The target is a putative DNA-binding domain-containing protein from Clostridium.

Target sequence: MEINNYIFREDVEIECKEAKGGLPKDIWETYSSFANTSGGTIYLGVKEKKGDFTVSGVDTAEKILKEFWDNLNNPKKISSNILNESNVQVLDIDNNKVIKITVLKADRRQKPVYIGENPFNQGKHSGTFRRNYEGDYKCSNEEIKRMIADQLDRSQDSLIL

Starting binder sequence: SKEDIIKHYTEKFKKTQARLKREVEEAKGDPEKEKAAKEELESFEEDLENIIKDLELLAALNQ

A model of the two together, with the target as the first chain:
């Protein structure tokens, strides 16, 4: 029931975002960064401060989810949807709604997972992102070229039918 | 295939280039807006030339 029990049960990358004002604008940088790195879980309606998690909730889960799926399924906005319905869950915690989004690591053939028209877009909130334990960072052009080169490599990936 | 992957990204670059060219045309008559649009287009076209060259080389080496 307590949010800490949900979070500590998963030994994965975690990103908590408040969502009382709706879908956070920076969720796509996190989606891109988790997909391109090691995966991770996004909790909407949770505040993190100095390692403590507090449920703040979402006001209208259905509206947030509709916006989330509409953007994720629009290839002009997000390069690819690597999620299925089971990756997005609404939790009821302390009479609050919390949205849990599990982003699996993208296959080498799916990388780069990026925001906008192409992976090299230089706009503030567009392009390709990667994760380290300090947050979401924009990939350099060289990192992006390496991801594309991995798509071109036929040795290891050709064994995956 | 390698050629399909290169074509895929080349098409995306062409779409971005076309959009930036339209924004320059739409900014005519507003000097500040036109200057910003032209600078973005020029920056993108410089990056585009180098990126496509590098991708073509990478595809050739994997043959």
């Amino acid at each position: 029931m307590e949010i800490n029990n949900y979070i500590f049960r998963e030994d994965v990358e975690i990103e908590c975002k408040e969502a009382k004002g709706g879908l956070p604008k920076d969720i796509w940088e996190t989606y891109s960064s988790f997909a391109n790195t090691s995966g991770g879980t996004i909790y909407l309606g949770v505040k993190e401060k100095k390692g403590d998690f507090t449920v703040s909730g979402v006001d209208t889960a259905e509206k947030i989810l509709k916006e989330f799926w509409d953007n994720l399924n629009n290839p002009k906005k997000i390069s690819s949807n690597i999620l299925n319905e089971s990756n997005v869950q609404v939790l009821d915690i302390d009479n609050n709604k919390v949205i849990k989004i599990t982003v699996l690591k993208a296959d080498r053939r799916q990388k780069p997972v990026y925001i906008g028209e192409n992976p090299f877009n230089q706009g503030k909130h567009s392009g390709t992102f990667r994760r380290n334990y300090e947050g979401d960072y924009k990939c350099s052009n060289e990192e992006i070229k390496r991801m594309i080169a991995d798509q071109l490599d036929r040795s290891q990936d050709s064994l995956i039918l | 295939s390698k050629e399909d992957i290169i074509k895929h990204y080349t098409e995306k670059f062409k779409k971005t280039q076309a959009r930036l060219k339209r924004e320059v045309e739409e900014a005519k008559g507003d000097p500040e807006k036109e200057k910003a649009a032209k600078e973005e287009l020029e920056s993108f076209e410089e990056d585009l030339e180098n990126i496509i060259k590098d991708l073509e080389l990478l595809a050739a080496l994997n043959q």

All structures and binding effects described here come from prediction, not from experiment.

The first variant makes the change Leu61→Ala in the binder's second helix, where the leucine has no lasting contact with the target. Predicted binding is essentially unchanged. Alanine makes no contact either, so the starting design remains the running best.

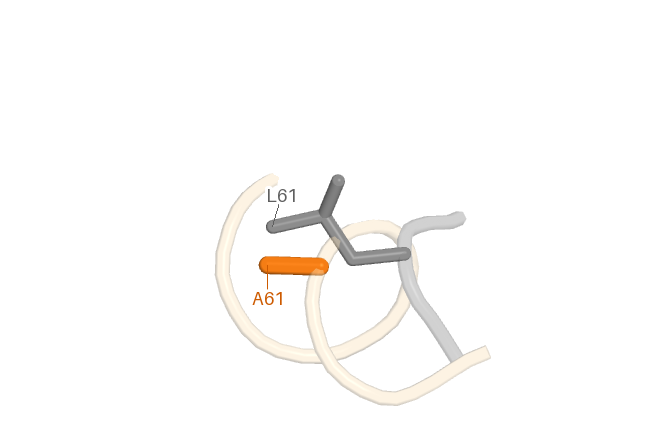
Leu61→Ala, with no target residue near enough to draw; close-ups show old side chains in gray, new ones in orange and target residues in blue. Here and below, any dashes link polar atoms that lie close in one sampled model; the text counts only contacts that most of the models share.

Lys12→Met and Arg19→Asn alter the first helix. Lys12 hydrogen-bonds to the target's Tyr114 and rests against it and Asn118, while Arg19 forms a salt bridge with the target's Glu117. The pair is predicted to weaken binding and is dropped. No reliable binding arrangement emerges, perhaps because two polar links to one target loop disappear together.

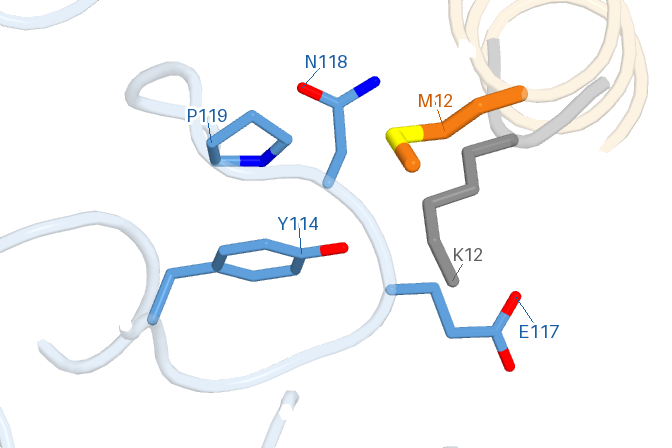
Lys12→Met beside the target's Tyr114, Glu117, Asn118 and Pro119.

Lys2→Asn and Asn62→His sit near the binder's two ends. Lys2 lies against the target's Leu152, and Asn62 only grazes Leu152 and Asp153. Together they are predicted to strengthen binding, and this variant becomes the running best. Asn2 keeps the leucine contact and adds a hydrogen bond to the backbone of Asp153, while His62 settles against the target's Leu152 and Arg154. Either end could supply the gain.

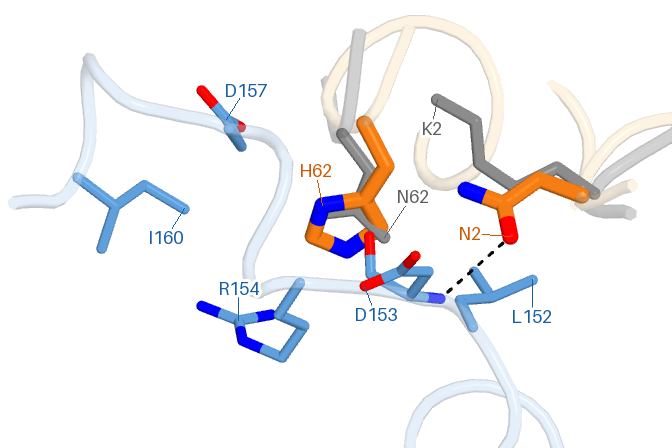
Asn62→His and Lys2→Asn near the target's Leu152, Asp153 and Arg154.

Lys12→Gly removes a first-helix side chain that, in the running best, leans on the target's Tyr114. The change is predicted to strengthen binding and is carried forward. Glycine itself hardly reaches the target, but its neighbors gain: the binder's His8 hydrogen-bonds to Tyr114, Lys15 meets Glu117, and Thr16 hydrogen-bonds to Asn121. Glycine usually destabilizes a helix, yet here the space it frees probably lets the target loop fit more closely.

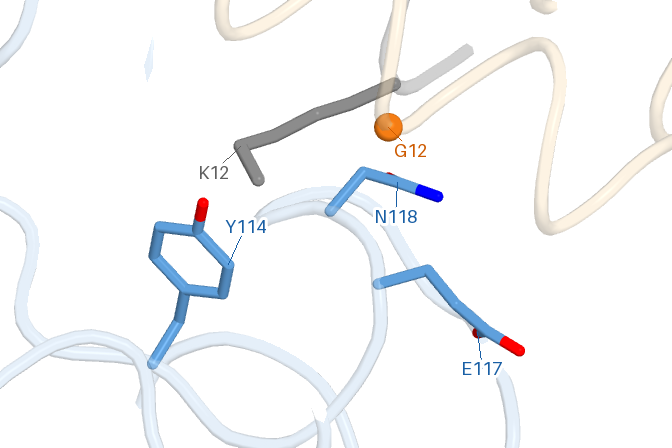
Lys12→Gly with the target's Tyr114, Glu117 and Asn118.

The next variant combines His8→Tyr, Tyr9→His, Asp54→Glu and Leu58→Val. In the first helix, His8 bonds to the target's Tyr114, and Tyr9 lies against Pro119 and Ile148 while hydrogen-bonding to Gln151. In the second, Asp54 forms a salt bridge with the target's Lys145, and Leu58 touches Ala149. The set is predicted to weaken binding greatly and is discarded. The binder can no longer be placed with confidence, and no single change can be blamed.

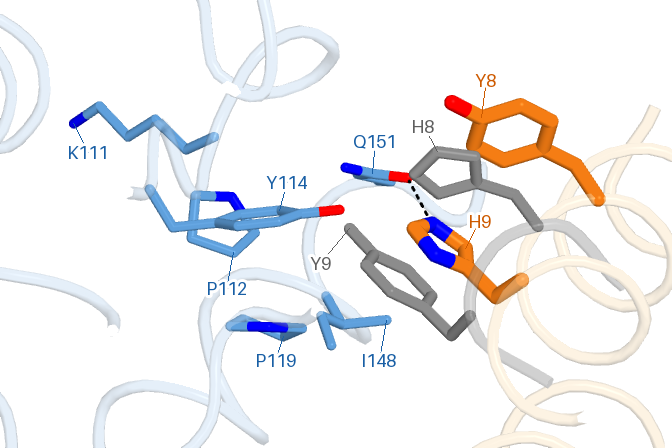
Tyr9→His and His8→Tyr among the target's Tyr114, Pro119, Ile148 and Gln151.

Tyr9→Leu and Arg19→Leu replace the first-helix partners of the target's Gln151 and Glu117. This pair is predicted to weaken binding sharply, so the running best stands. Leu9 still touches the target's Pro119 and Ile148 but cannot hydrogen-bond to Gln151, and Leu19 makes no contact. The binder's Thr16 picks up Gln122, but loses its bonds to Glu117 and Asn121, as His8 does to Tyr114. Nonpolar contact alone seems a poor substitute for this polar network.

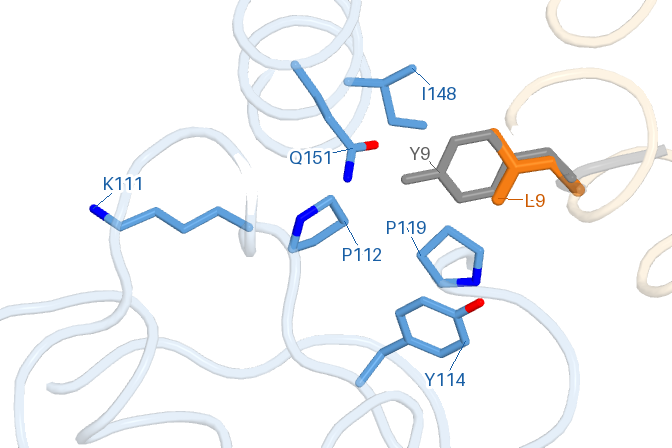
Tyr9→Leu near the target's Pro119, Ile148 and Gln151.

Gly12→Thr puts a side chain back where glycine just brushes the target's Glu117 and Asn118. The change is predicted to weaken binding and is not kept. Threonine does contact Asn118, but the binder's Lys15 leaves Glu117 and its Thr16 loses the bond to Asn121. Even a modest side chain here may hold the target loop away, so that one added contact costs others.

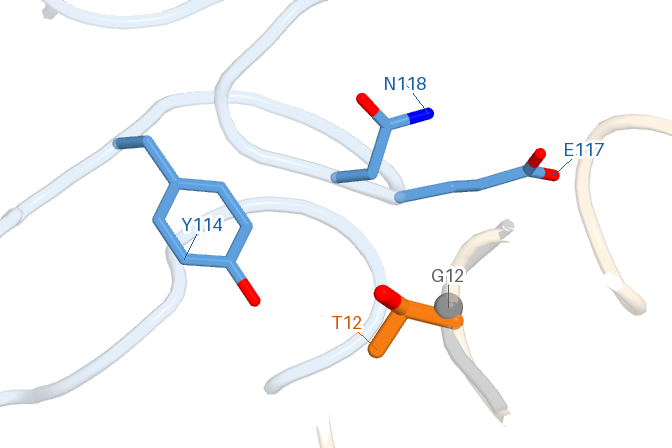
Gly12→Thr facing the target's Tyr114, Glu117 and Asn118.

Tyr9→His, Phe13→Ala, Ser43→Asn and Ile51→Tyr span both helices. Tyr9 meets the target's Pro119, Ile148 and Gln151, Phe13 and Ile51 both press on its Phe120, and Ser43 makes no contact. The combination is predicted to weaken binding severely and is set aside. No dependable complex results, plausibly because so much of the nonpolar contact surface is reshaped at once.

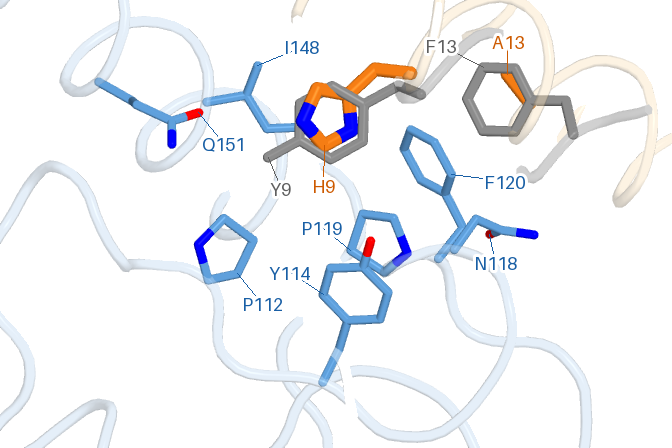
Tyr9→His and Phe13→Ala near the target's Pro119, Phe120, Ile148 and Gln151.

Leu55→Trp enlarges a second-helix residue that rests on the target's Ile148. It is predicted to weaken binding, and leucine stays. Tryptophan only skims Ile148, while the binder's Leu58 loses Ala149, Lys15 loses Glu117 and Thr16 loses Asn121. Losses on both helices suggest that the large ring disturbs how the whole binder sits.

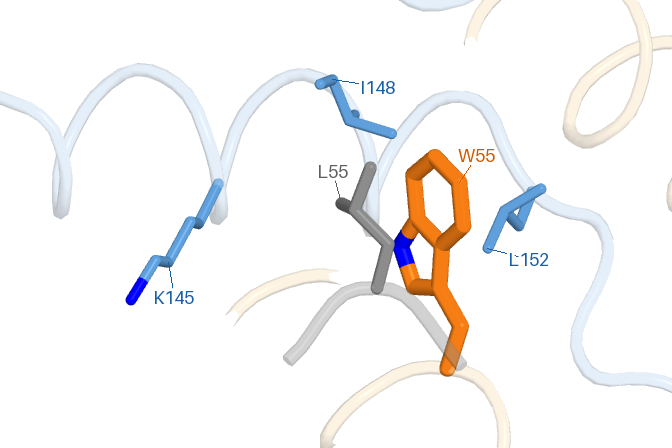
Leu55→Trp beside the target's Lys145, Ile148 and Leu152.

Another variant carries Ile5→Thr, Thr16→His, Ile51→Val and Ala59→Gly. Ile5 touches the target's Gln151 and Leu152, Thr16 hydrogen-bonds to Glu117, Asn118 and Asn121, Ile51 meets Phe120, and Ala59 grazes Leu152. These changes are predicted to weaken binding and are dropped. Val51 still reaches Phe120, but Thr5 keeps only Leu152, His16 keeps only Asn121, and Gly59 touches nothing. Several small losses probably add up.

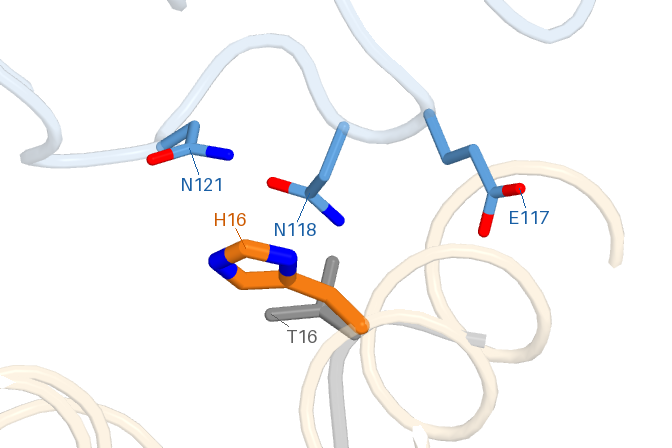
Thr16→His with the target's Glu117, Asn118 and Asn121.

Phe13→His and Asp54→Gln affect one residue on each helix. Phe13 lies against the target's Asn118 and Phe120, and Asp54 pairs with its Lys145. The variant is predicted to weaken binding markedly and goes no further. Its placement is uncertain, but histidine is more polar than phenylalanine and neutral glutamine cannot form a salt bridge, so either could contribute.

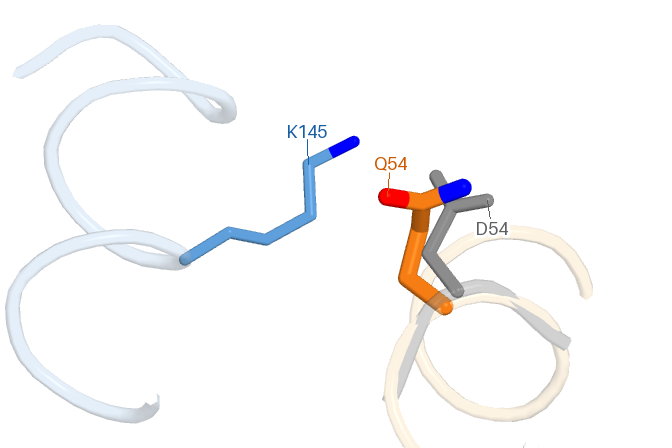
Asp54→Gln near the target's Lys145, with the variant laid onto the earlier design's pose.

Asn2→Glu, Asp54→Glu, Leu55→Trp and Ala59→Glu come next. Asn2 bonds to the backbone of the target's Asp153, Asp54 pairs with Lys145, Leu55 touches Ile148, and Ala59 lies at the edge of Leu152. Together they are predicted to weaken binding greatly, leaving the running best as it is. No trustworthy arrangement is found. The tryptophan was already unfavorable alone, and Glu2 may also repel Asp153.

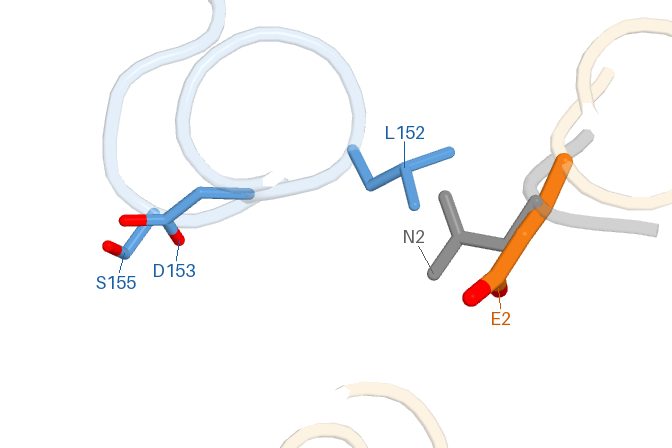
Asn2→Glu near the target's Leu152, Asp153 and Ser155.

Glu11→Asn and Phe13→Leu both lie in the first helix. Glu11 makes no lasting contact, whereas Phe13 sits against the target's Asn118 and Phe120. The pair is predicted to strengthen binding greatly and becomes the running best. Leu13 keeps both contacts and Asn11 has none; the binder's Ile6 gains Leu152 while Lys15 loses Glu117. Leucine may fit more comfortably, but the contacts do not explain so large a gain, and neither change is tested alone.

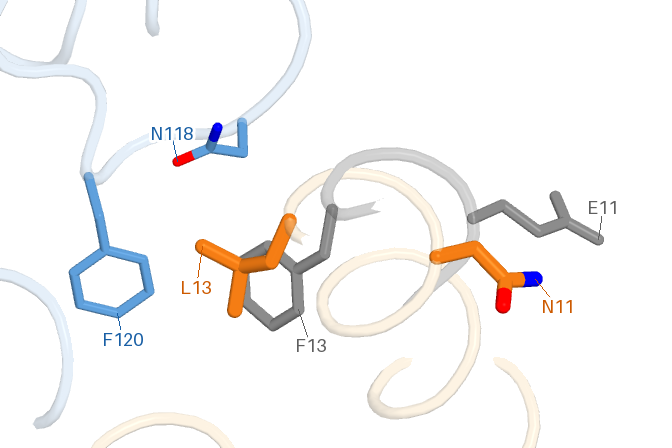
Phe13→Leu and Glu11→Asn with the target's Asn118 and Phe120.

Leu13→Ala, Arg19→Asn, Leu55→Tyr and Gln63→Met are tried together. Leu13 and Leu55 now both touch the target's Phe120, Arg19 pairs with its Glu117, and the terminal Gln63 brushes Ser155. This set is predicted to weaken binding sharply and is discarded. Ala13, Asn19 and Met63 make no lasting contact, and Tyr55 retains only the target's Ile148. Losing both leucine contacts to Phe120 along with the salt bridge is a likely cause.

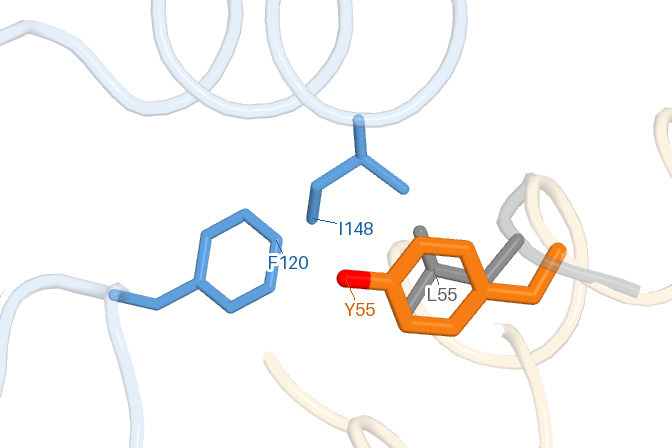
Leu55→Tyr near the target's Phe120 and Ile148.

Asp47→Gln, Asn50→Gly, Ile51→Leu and Leu58→Ile run along the second helix. Asp47 scarcely reaches the target's Asn141, Asn50 makes no contact, Ile51 touches Phe120, and Leu58 touches Ala149. The group is predicted to strengthen binding and is carried forward. Gln47 hydrogen-bonds to Asn141, Leu51 keeps Phe120, and Ile58 meets both Lys145 and Ala149, which the binder's His62 now reaches too. Fuller coverage of the target helix may explain the gain, though the credit cannot be divided.

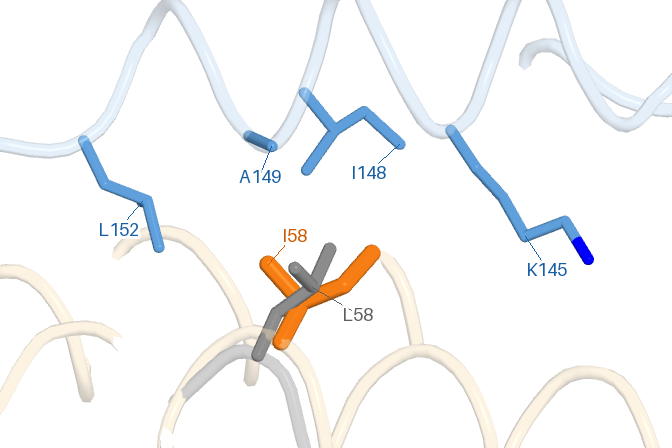
Leu58→Ile among the target's Lys145, Ile148, Ala149 and Leu152.

Leu61→Ser replaces a second-helix residue that still has no lasting target contact. Predicted binding stays about level, and the running best keeps leucine. Serine also makes no contact, consistent with a position outside the interface.

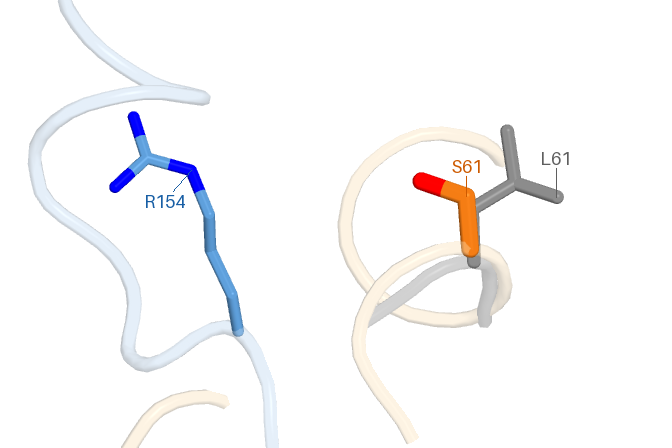
Leu61→Ser with the target's Arg154.

Glu49→Pro changes another second-helix residue with no lasting contact. It is predicted to leave binding much the same and is not adopted. Proline makes no contact, while the binder's Leu13 and Leu55 lose Phe120 and Gln47 loses its bond to Asn141. Proline can distort a helix, but why these losses cost so little is unclear.

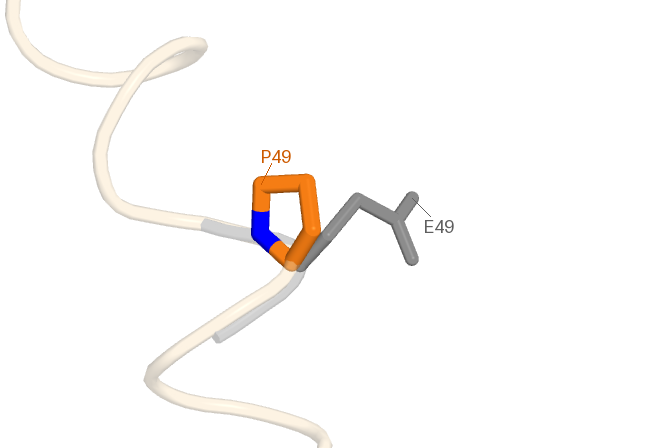
Glu49→Pro, with no target residue near enough to draw.

The best design overall carries Lys2→Asn, Glu11→Asn, Lys12→Gly, Phe13→Leu, Asp47→Gln, Asn50→Gly, Ile51→Leu, Leu58→Ile and Asn62→His. Its interface is modelled with confidence, and it is predicted to bind far more strongly than the starting design.

Final binder sequence: SNEDIIKHYTNGLKKTQARLKREVEEAKGDPEKEKAAKEELESFEEQLEGLIKDLELIAALHQ

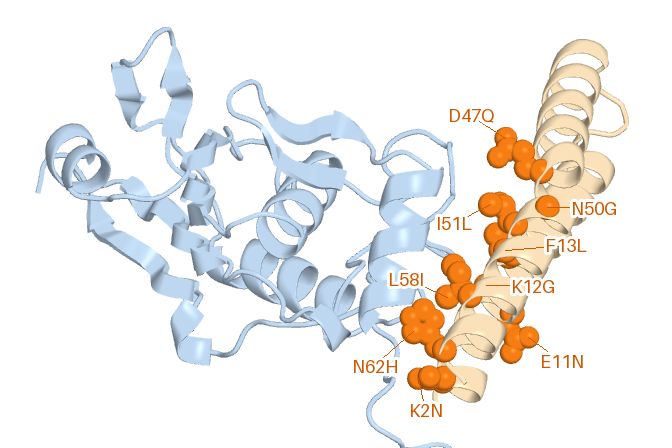
The final complex, with the target in pale blue, the binder in pale orange and side chains that differ from the start as orange spheres.

The predictions favor medium-sized nonpolar side chains against this target's Phe120, Ile148, Ala149 and Leu152: leucines at binder positions 13, 51 and 55, and isoleucines at 5, 6 and 58. The binder's Tyr9 supplies both a ring for Pro119 and Ile148 and a hydrogen bond to Gln151. Along the target loop from Tyr114 to Asn121, they favor glycine at binder position 12, flanked by hydrogen-bonding His8 and Thr16. Salt bridges join the binder's Arg19 to Glu117 and its Asp54 to Lys145, while Asn2, Gln47 and His62 add hydrogen bonds at the edges.

The clearest things to avoid are added bulk at binder position 12 and tryptophan at 55, each predicted to weaken binding on its own. Replacing the binder's Tyr9, Arg19 or Asp54, or putting alanine or histidine at 13, also looks unfavorable, although those changes were tried only in combinations.